Review of a minibinder against an Arthrobacter sugar-binding domain-containing protein

The target was a sugar-binding domain-containing protein from Arthrobacter, or possibly one domain of it, with this sequence: MDIAKDYGISRFQVARYLDEARALGIVRIDVRFPEAAAELVPEHLAAALGVEHVRISPTGADDRATRETMAQHAAAEIMSAASPGASIGVSWSRTLDLAARYVTNLPPCNIVQLAGALPVPGSGNSLELIQNLGRHDGVATWPLWAPLVVENALTAQSLRRQPEIADTLAKASSLDAAVVAVGAWVPGLSTVWNRVDNHLKLEAAEAGAVAECSGRLIDADGRPVRSELDERVLAVSLEQLQSTPRVVAVAQGAARADAVRAVLAAGFVTTLLIDEDLAVALSGR

Its site combined helices, loops and a short stretch of strand. The starting design was a 94-residue minibinder: SLSRQQRQLEKAAKNFNKWFEEEEEELEEAGASGSGSSSSSSSSSSSSSSSSSSSAEAREALRELREVLEAYMEQFRKGFKAQQEQERAEARRS

This is the structural model for those sequences.
């Protein structure tokens, strides 16, 4: 039962009244309407953001429940993109790792790892995604046998020439689809942020980095951020994502709104998978 | 497809070991050759023109890289073993 329907007012009017009450400083009213995401018609948000498709996951009981629903939507996108012989690129995130559990069928296709592993001892989570997708009959995997970030640019250049790594990176030039996660270039909202030296974090931020996608940094206008960090990353290039006909970007949480806008400005995303809170934040612009 | 992934992992590990051995040999040859041929080198792209401490640093960096990659591959092996154990447990329940 919709609160707006019960009181004979539109969901738009309810949202406006709550905003006005907050602006006047009368009371902070944190009311969650069951249909708040329904006011966010995905087609309207997609048009406003300049992206072909938006899929909004309903808010669960907590962040974990919401991530489970987003994982189900991401699994559906993977299965929808997969056809016999297709090449589907994936990079790691908590949501995409969970998505593997909900991928129930894959035809004989290729799964390409788009980003190297983070150098964290005992963290097998980033590696399980490719392993789990590869368990389907006839699926071929293209792992990226590399850390995501290495100690210096010369090491990264050397690894890119190693045949096992070079072959996977070359495969990323001919993807039929890619499924990637969007991080924000701030503490706690990008797994890469915590893995690099402070001076690299600050250099990239001063260069305008707002978003992180598969270890690649993007500024507010959607342009690549050129910094020392970019030379030390083993992952898909932004150019390879730009040449990919179908790119699904996944993001959870309102704090990623500016990062999502930056990634959308880069122009390669065709489908955006987000939760209700992020959809609300994006619609306020 | 689990056994295909395991064979792929072991093939990659073998190829990395061969690649590391070749890189170590090149660094030793460049170090020995650089000591003896740096005075007669006509090559402008000689990256071996630096000191022997630079060569030692290069070998140490290669060893550290090898350790990092071996650790990643070991994580994959552990994941395959866990998957196999889970599949056997599920098969016993059916």
């Amino acid at each position: 039962m919709d609160i707006a329907k019960d009181y004979g007012i539109s969901r738009f009017q309810v949202a406006r009244y709550l905003d006005e009450a907050r602006a006047l400083g009368i009371v902070r009213i944190d009311v969650r309407f069951p249909e708040a995401a329904a006011e966010l018609v995905p087609e309207h948000l997609a048009a406003a953001l300049g992206v072909e498709h938006v899929r909004i996951s309903p808010t669960g009981a907590d962040d974990r429940a919401t991530r489970e629903t987003m994982a189900q939507h991401a699994a559906a996108e993977i299965m929808s993109a997969a056809s016999p012989g297709a090449s589907i690129g994936v990079s790691w995130s908590r949501t995409l790792d969970l998505a593997a559990r909900y991928v129930t069928n894959l035809p004989p296709c290729n799964i390409v790892q788009l980003a190297g592993a983070l150098p964290v001892p005992g963290s097998g989570n980033s590696l399980e995604l490719i392993q789990n997708l590869g368990r389907h009959d006839g699926v071929a995997t293209w792992p990226l046998w590399a850390p995501l970030v290495v100690e210096n640019a010369l090491t990264a250049q050397s690894l890119r020439r190693q045949p096992e790594i070079a072959d996977t990176l070359a495969k990323a030039s001919s993807l039929d689809a890619a499924v990637v996660a969007v991080g924000a270039w701030v503490p706690g909202l990008s797994t890469v942020w915590n893995r690099v030296d402070n001076h690299l974090k600050l250099e990239a931020a001063e260069a305008g980095a707002v978003a992180e996608c598969s270890g690649r940094l993007i500024d507010a206008d959607g342009r690549p951020v050129r910094s020392e960090l970019d030379e030390r990353v083993l992952a898909v290039s932004l150019e390879q994502l730009q040449s990919t006909p179908r790119v699904v970007a996944v993001a959870q949480g309102a704090a990623r709104a500016d990062a999502v806008r930056a990634v959308l400005a880069a122009g390669f995303v065709t489908t955006l998978l987000i939760d209700e809170d992020l959809a609300v934040a994006l619609s306020g612009r | 497809s689990l056994s295909r992934q395991q064979r792929q992992l072991e093939k990659a590990a073998k190829n990395f070991n061969k690649w590391f051995e070749e890189e170590e040999e090149e660094l030793e040859e460049a170090g020995a050759s650089g000591s003896g041929s740096s005075s007669s080198s006509s090559s402008s792209s000689s990256s071996s023109s630096s000191s022997s401490s630079s060569s030692a640093e290069a070998r140490e960096a290669l060893r550290e890289l090898r350790e990092v990659l071996e650790a990643y591959m070991e994580q994959f092996r552990k994941g395959f073993k866990a998957q196999q154990e889970q599949e056997r447990a599920e098969a016993r329940r059916s």

On the target, a loop carrying Pro143, Trp145 and Pro147 connected the region of Leu127 and Gln131 with that of Leu159 and Glu164. The binder met this surface with two helices. All structures were modeled, so every effect on binding described here is a prediction rather than a measurement.

The first mutant, p.Phe76Ser, ranked better than the starting design. On the binder's second helix, Phe76 had rested against target Leu127 and Trp145, whereas serine formed a hydrogen bond with target Gln131. A small polar side chain may have suited this boundary between hydrophobic and polar surface better than a bulky ring. The mutation was kept.

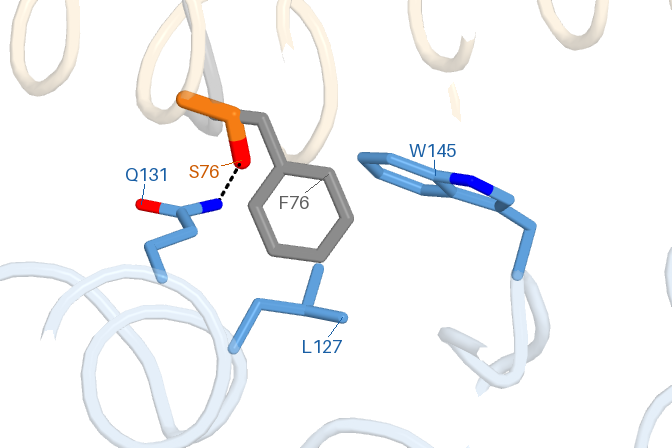
The p.Phe76Ser mutation, with the old side chain in gray, the new one in orange, and target Leu127, Gln131 and Trp145 in blue. These views use one predicted model apiece and draw its polar contacts as dashes; a bond that most other predictions lack is treated as absent in the text.

With p.Glu64Ile, predicted binding was far weaker. Glu64, on the second helix, had sat near the like charge of target Glu151, and isoleucine touched target Pro147 instead. The whole binder shifted, and its Phe16 lost target Ile165 while its Trp19 lost target Leu159 and a hydrogen bond to Ser158. New contacts appeared elsewhere, but binder Glu60 now approached the same target glutamate. The shift, more than isoleucine itself, may have caused the loss, and the mutant was dropped.

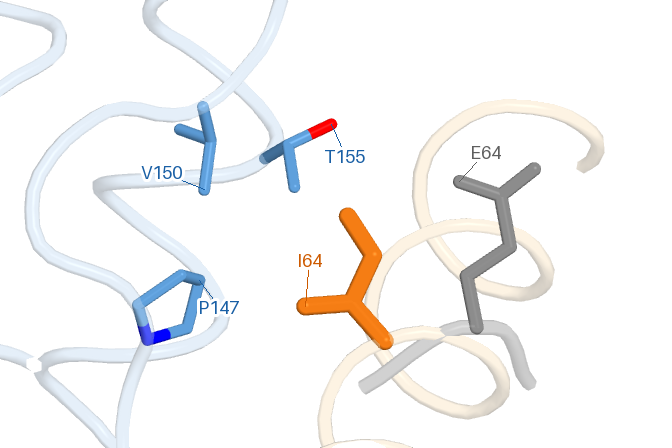
The p.Glu64Ile mutation, with the old binder laid onto the new pose, near target Pro147, Val150 and Thr155.

The double mutant p.Tyr72Leu/p.Met73Phe was a better predicted binder than the best design so far. In the second helix, leucine kept the tyrosine's contacts with target Ala117 and Leu127 but gave up others, including Leu118, Pro119 and Asn125. Phenylalanine took over from methionine against target Trp145, which binder Ser76 now also touched. Aromatic packing on the tryptophan could explain the gain, although neither mutation was tested alone. Both were carried forward.

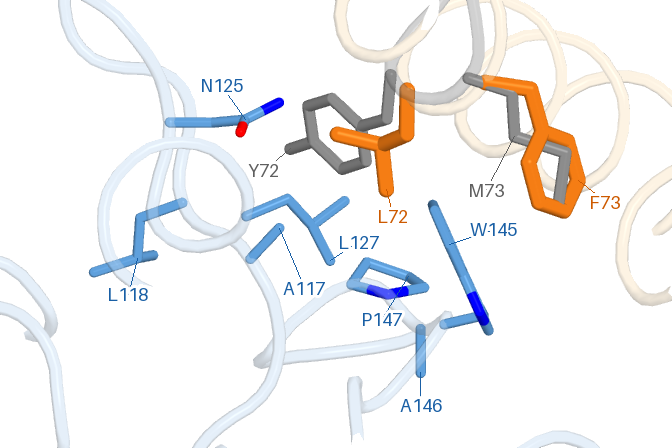
The p.Tyr72Leu/p.Met73Phe mutations among target residues including Ala117, Leu127, Trp145 and Pro147.

Predicted affinity decreased with p.Gln8Leu/p.Glu64Val/p.Leu65Asn. On the first helix, Leu8 still met target Pro143 but could not make the glutamine's hydrogen bonds to the backbone and side chain of target Thr141. On the second, Val64 only grazed target Glu151, and Asn65 exchanged the leucine's contacts with target Pro147 and Leu159 for one with Thr155. Either the lost hydrogen bonds or the lost hydrophobic packing could have been responsible. None of these mutations was kept.

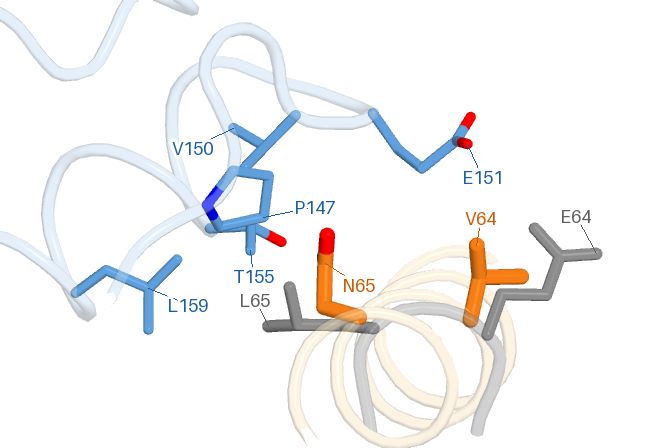
The p.Glu64Val/p.Leu65Asn mutations beside target Pro147, Glu151, Thr155 and Leu159.

Next, p.Glu64Ile/p.Gly79His/p.Gln83Leu was predicted to bind more tightly. Binder Gly79 had hardly reached the target, whereas histidine lay against target Glu128 and Gln131 and hydrogen-bonded to Asn132. A turn further along the second helix, Leu83 made firmer contact with target Gln131 than glutamine had. Binder Ile64 now lay against target Glu151, removing a pairing of like charges. Because that mutation had ranked far worse alone in an earlier design, its effect probably depended on its surroundings. No single change could be credited, and the triple mutant became the best design so far.

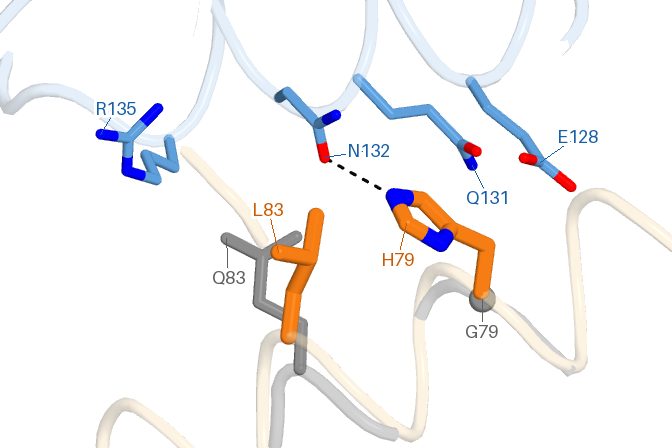
The p.Gly79His/p.Gln83Leu mutations with target Glu128, Gln131, Asn132 and Arg135.

The p.Ser53Arg mutant ranked about the same. Neither side chain at this second-helix position made a lasting contact with the target, so the added charge presumably had no partner. Serine stayed.

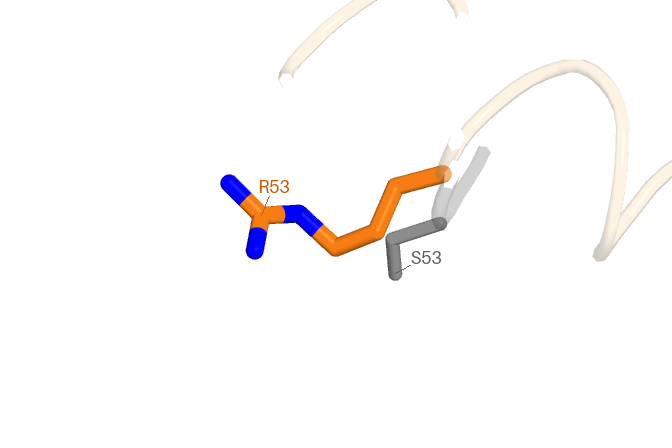
The p.Ser53Arg mutation, with no target residue near enough to be drawn.

Combining p.Asn15Tyr/p.Phe16Ser/p.His79Thr gave a poorer predicted binder. Phe16, on the first helix, had nestled among target Trp145, Leu159, Gln162, Glu164 and Ile165, while serine merely brushed Gln162. Binder Tyr15 touched target Pro163 and Glu164 without the asparagine's hydrogen bond, and binder Thr79 kept the histidine's packing partners but not its bond to target Asn132. Removing the phenyl ring from a largely hydrophobic patch was a likely cause, though it was not isolated. A new salt bridge from binder Lys11 to target Glu164 did not make up the difference, and the mutant was set aside.

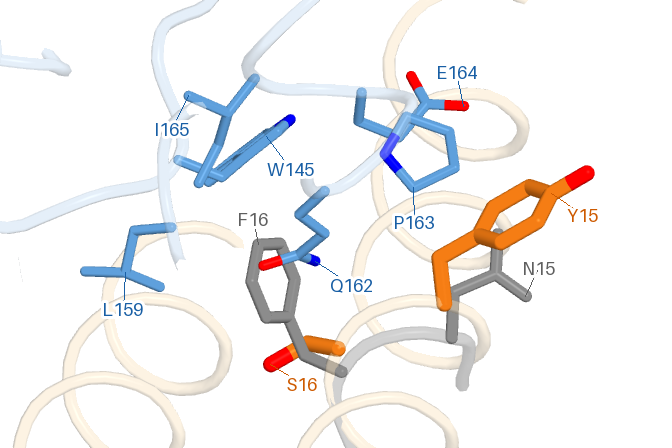
The p.Asn15Tyr/p.Phe16Ser mutations near target Trp145, Leu159, Gln162, Pro163, Glu164 and Ile165.

Predicted binding was little changed by p.Arg4Val/p.Gln8Asn/p.Ala12Val, all on the first helix. Val4 and Asn8 had no stable contacts, so the hydrogen bonds to target Thr141 disappeared, while Val12 kept target Trp145 and added Glu164. Either gains offset losses or those bonds contributed little. The mutations were not adopted.

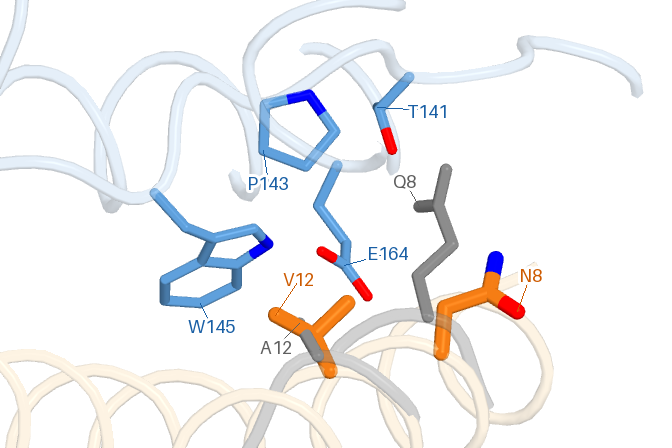
The p.Gln8Asn/p.Ala12Val mutations alongside target Thr141, Pro143, Trp145 and Glu164.

The charge reversal p.Glu24Lys left predicted affinity about level. This first-helix position did not engage the target with either charge, which probably explained the indifference. Glutamate was retained.

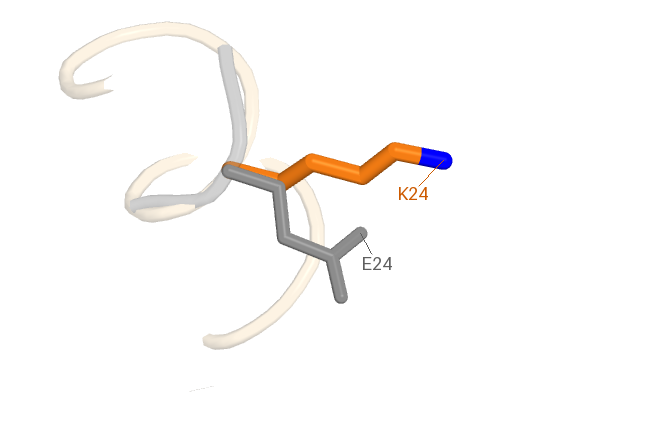
The p.Glu24Lys mutation, with no target residue within drawing range.

With p.Asn15Ala, the design ranked much as before. Alanine gave up the hydrogen bond to target Glu164 and scarcely touched that residue. The bond seemed dispensable, perhaps because water can satisfy an exposed carboxylate equally well. The mutation was not taken forward.

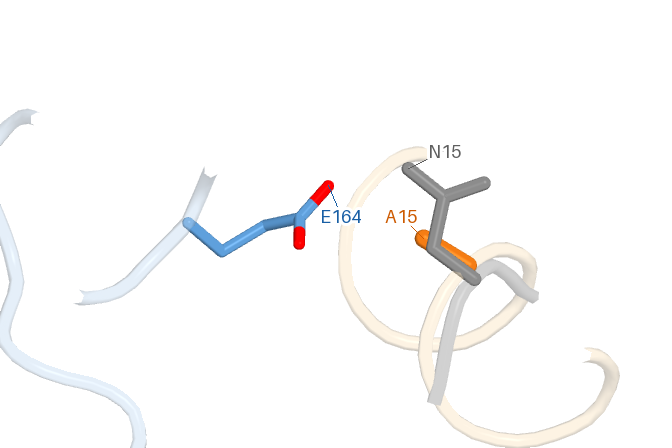
The p.Asn15Ala mutation next to target Glu164.

The p.Leu9Ala/p.Leu83Trp mutant was a comparable predicted binder. Binder Ala9 still reached target Trp145, and at binder position 83 tryptophan leaned on target Arg135 rather than Gln131, while binder Leu2 lost its contact with that arginine. Contacts appeared to be traded without net benefit, and both leucines stayed.

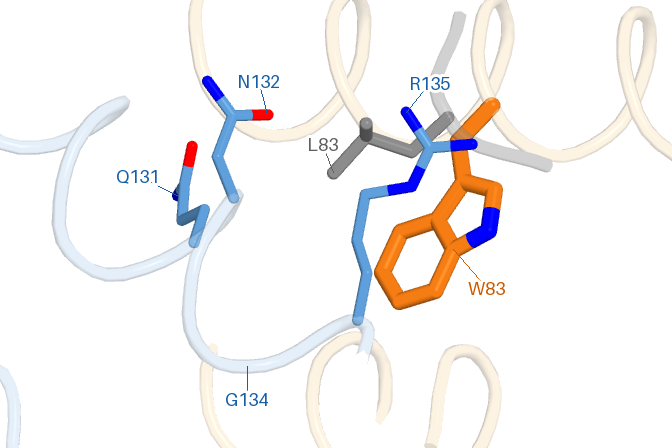
The p.Leu83Trp mutation with target Gln131, Asn132, Gly134 and Arg135.

For p.Arg4Ala, predicted binding was essentially unchanged. The binder's arginine had only skimmed target Ala140, and alanine made no persistent contact, consistent with a peripheral position. The best design so far stood.

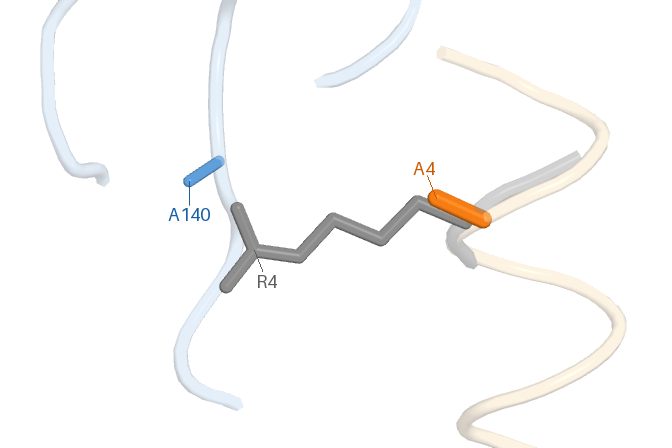
The p.Arg4Ala mutation near target Ala140.

The pair p.Leu72Met/p.Leu83Ile was predicted to bind about as tightly as the best design so far. Methionine kept target Ala117, Leu127 and Pro147 and added Ala146, while isoleucine kept target Gln131 and added Arg135. Binder Gln75 also gained a hydrogen bond to target Glu128. The contacts did not explain why these additions brought no benefit, and the pair was not kept.

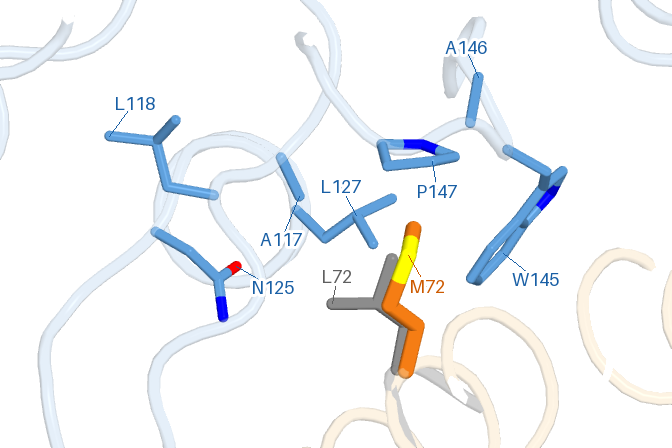
The p.Leu72Met mutation among target residues including Ala117, Leu127, Ala146 and Pro147.

The p.Leu65Arg mutant ranked worse. The binder's leucine had touched target Pro147, Thr155 and Leu159, but arginine retained only Thr155. Binder Phe16 also lost target Leu159, and binder Ala61 and Ile64 lost target Glu151. Like the earlier asparagine here, arginine seemed too polar for this hydrophobic patch, and it was discarded.

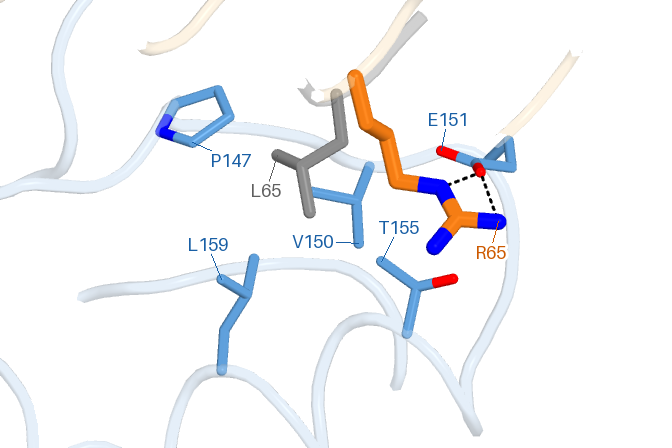
The p.Leu65Arg mutation beside target Pro147, Glu151, Thr155 and Leu159.

The best design overall carried p.Glu64Ile/p.Tyr72Leu/p.Met73Phe/p.Phe76Ser/p.Gly79His/p.Gln83Leu. It ranked far better than the start, and its interface was modeled with confidence. Its sequence was: SLSRQQRQLEKAAKNFNKWFEEEEEELEEAGASGSGSSSSSSSSSSSSSSSSSSSAEAREALRILREVLEALFEQSRKHFKALQEQERAEARRS

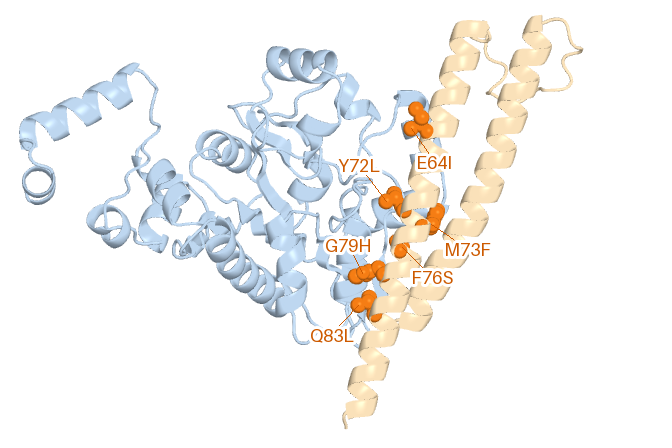
The whole final complex, with the target in pale blue, the binder in pale orange and the side chains that differ from the start as orange spheres.

The predictions favored a binder that covered target Trp145, Pro147 and Leu159 with hydrophobic side chains, namely aromatic rings at binder positions 16, 19 and 73 and aliphatic groups at 65 and 72. Of these, only Leu65 was tested alone, and Trp19 was never varied. Facing the target helix around Gln131, they favored a small polar serine at binder position 76 and, on evidence from combined mutations, a hydrogen-bonding histidine at 79 and a hydrophobic residue at 83. Substitutions tried singly at binder positions 4, 15, 24 and 53 made little difference. The predictions argued against a polar or charged residue at binder position 65, phenylalanine at 76 and probably a small polar residue at 16. Isoleucine at 64 was acceptable only alongside other changes, so any mutation there calls for a check that binder Phe16 and Trp19 stay seated.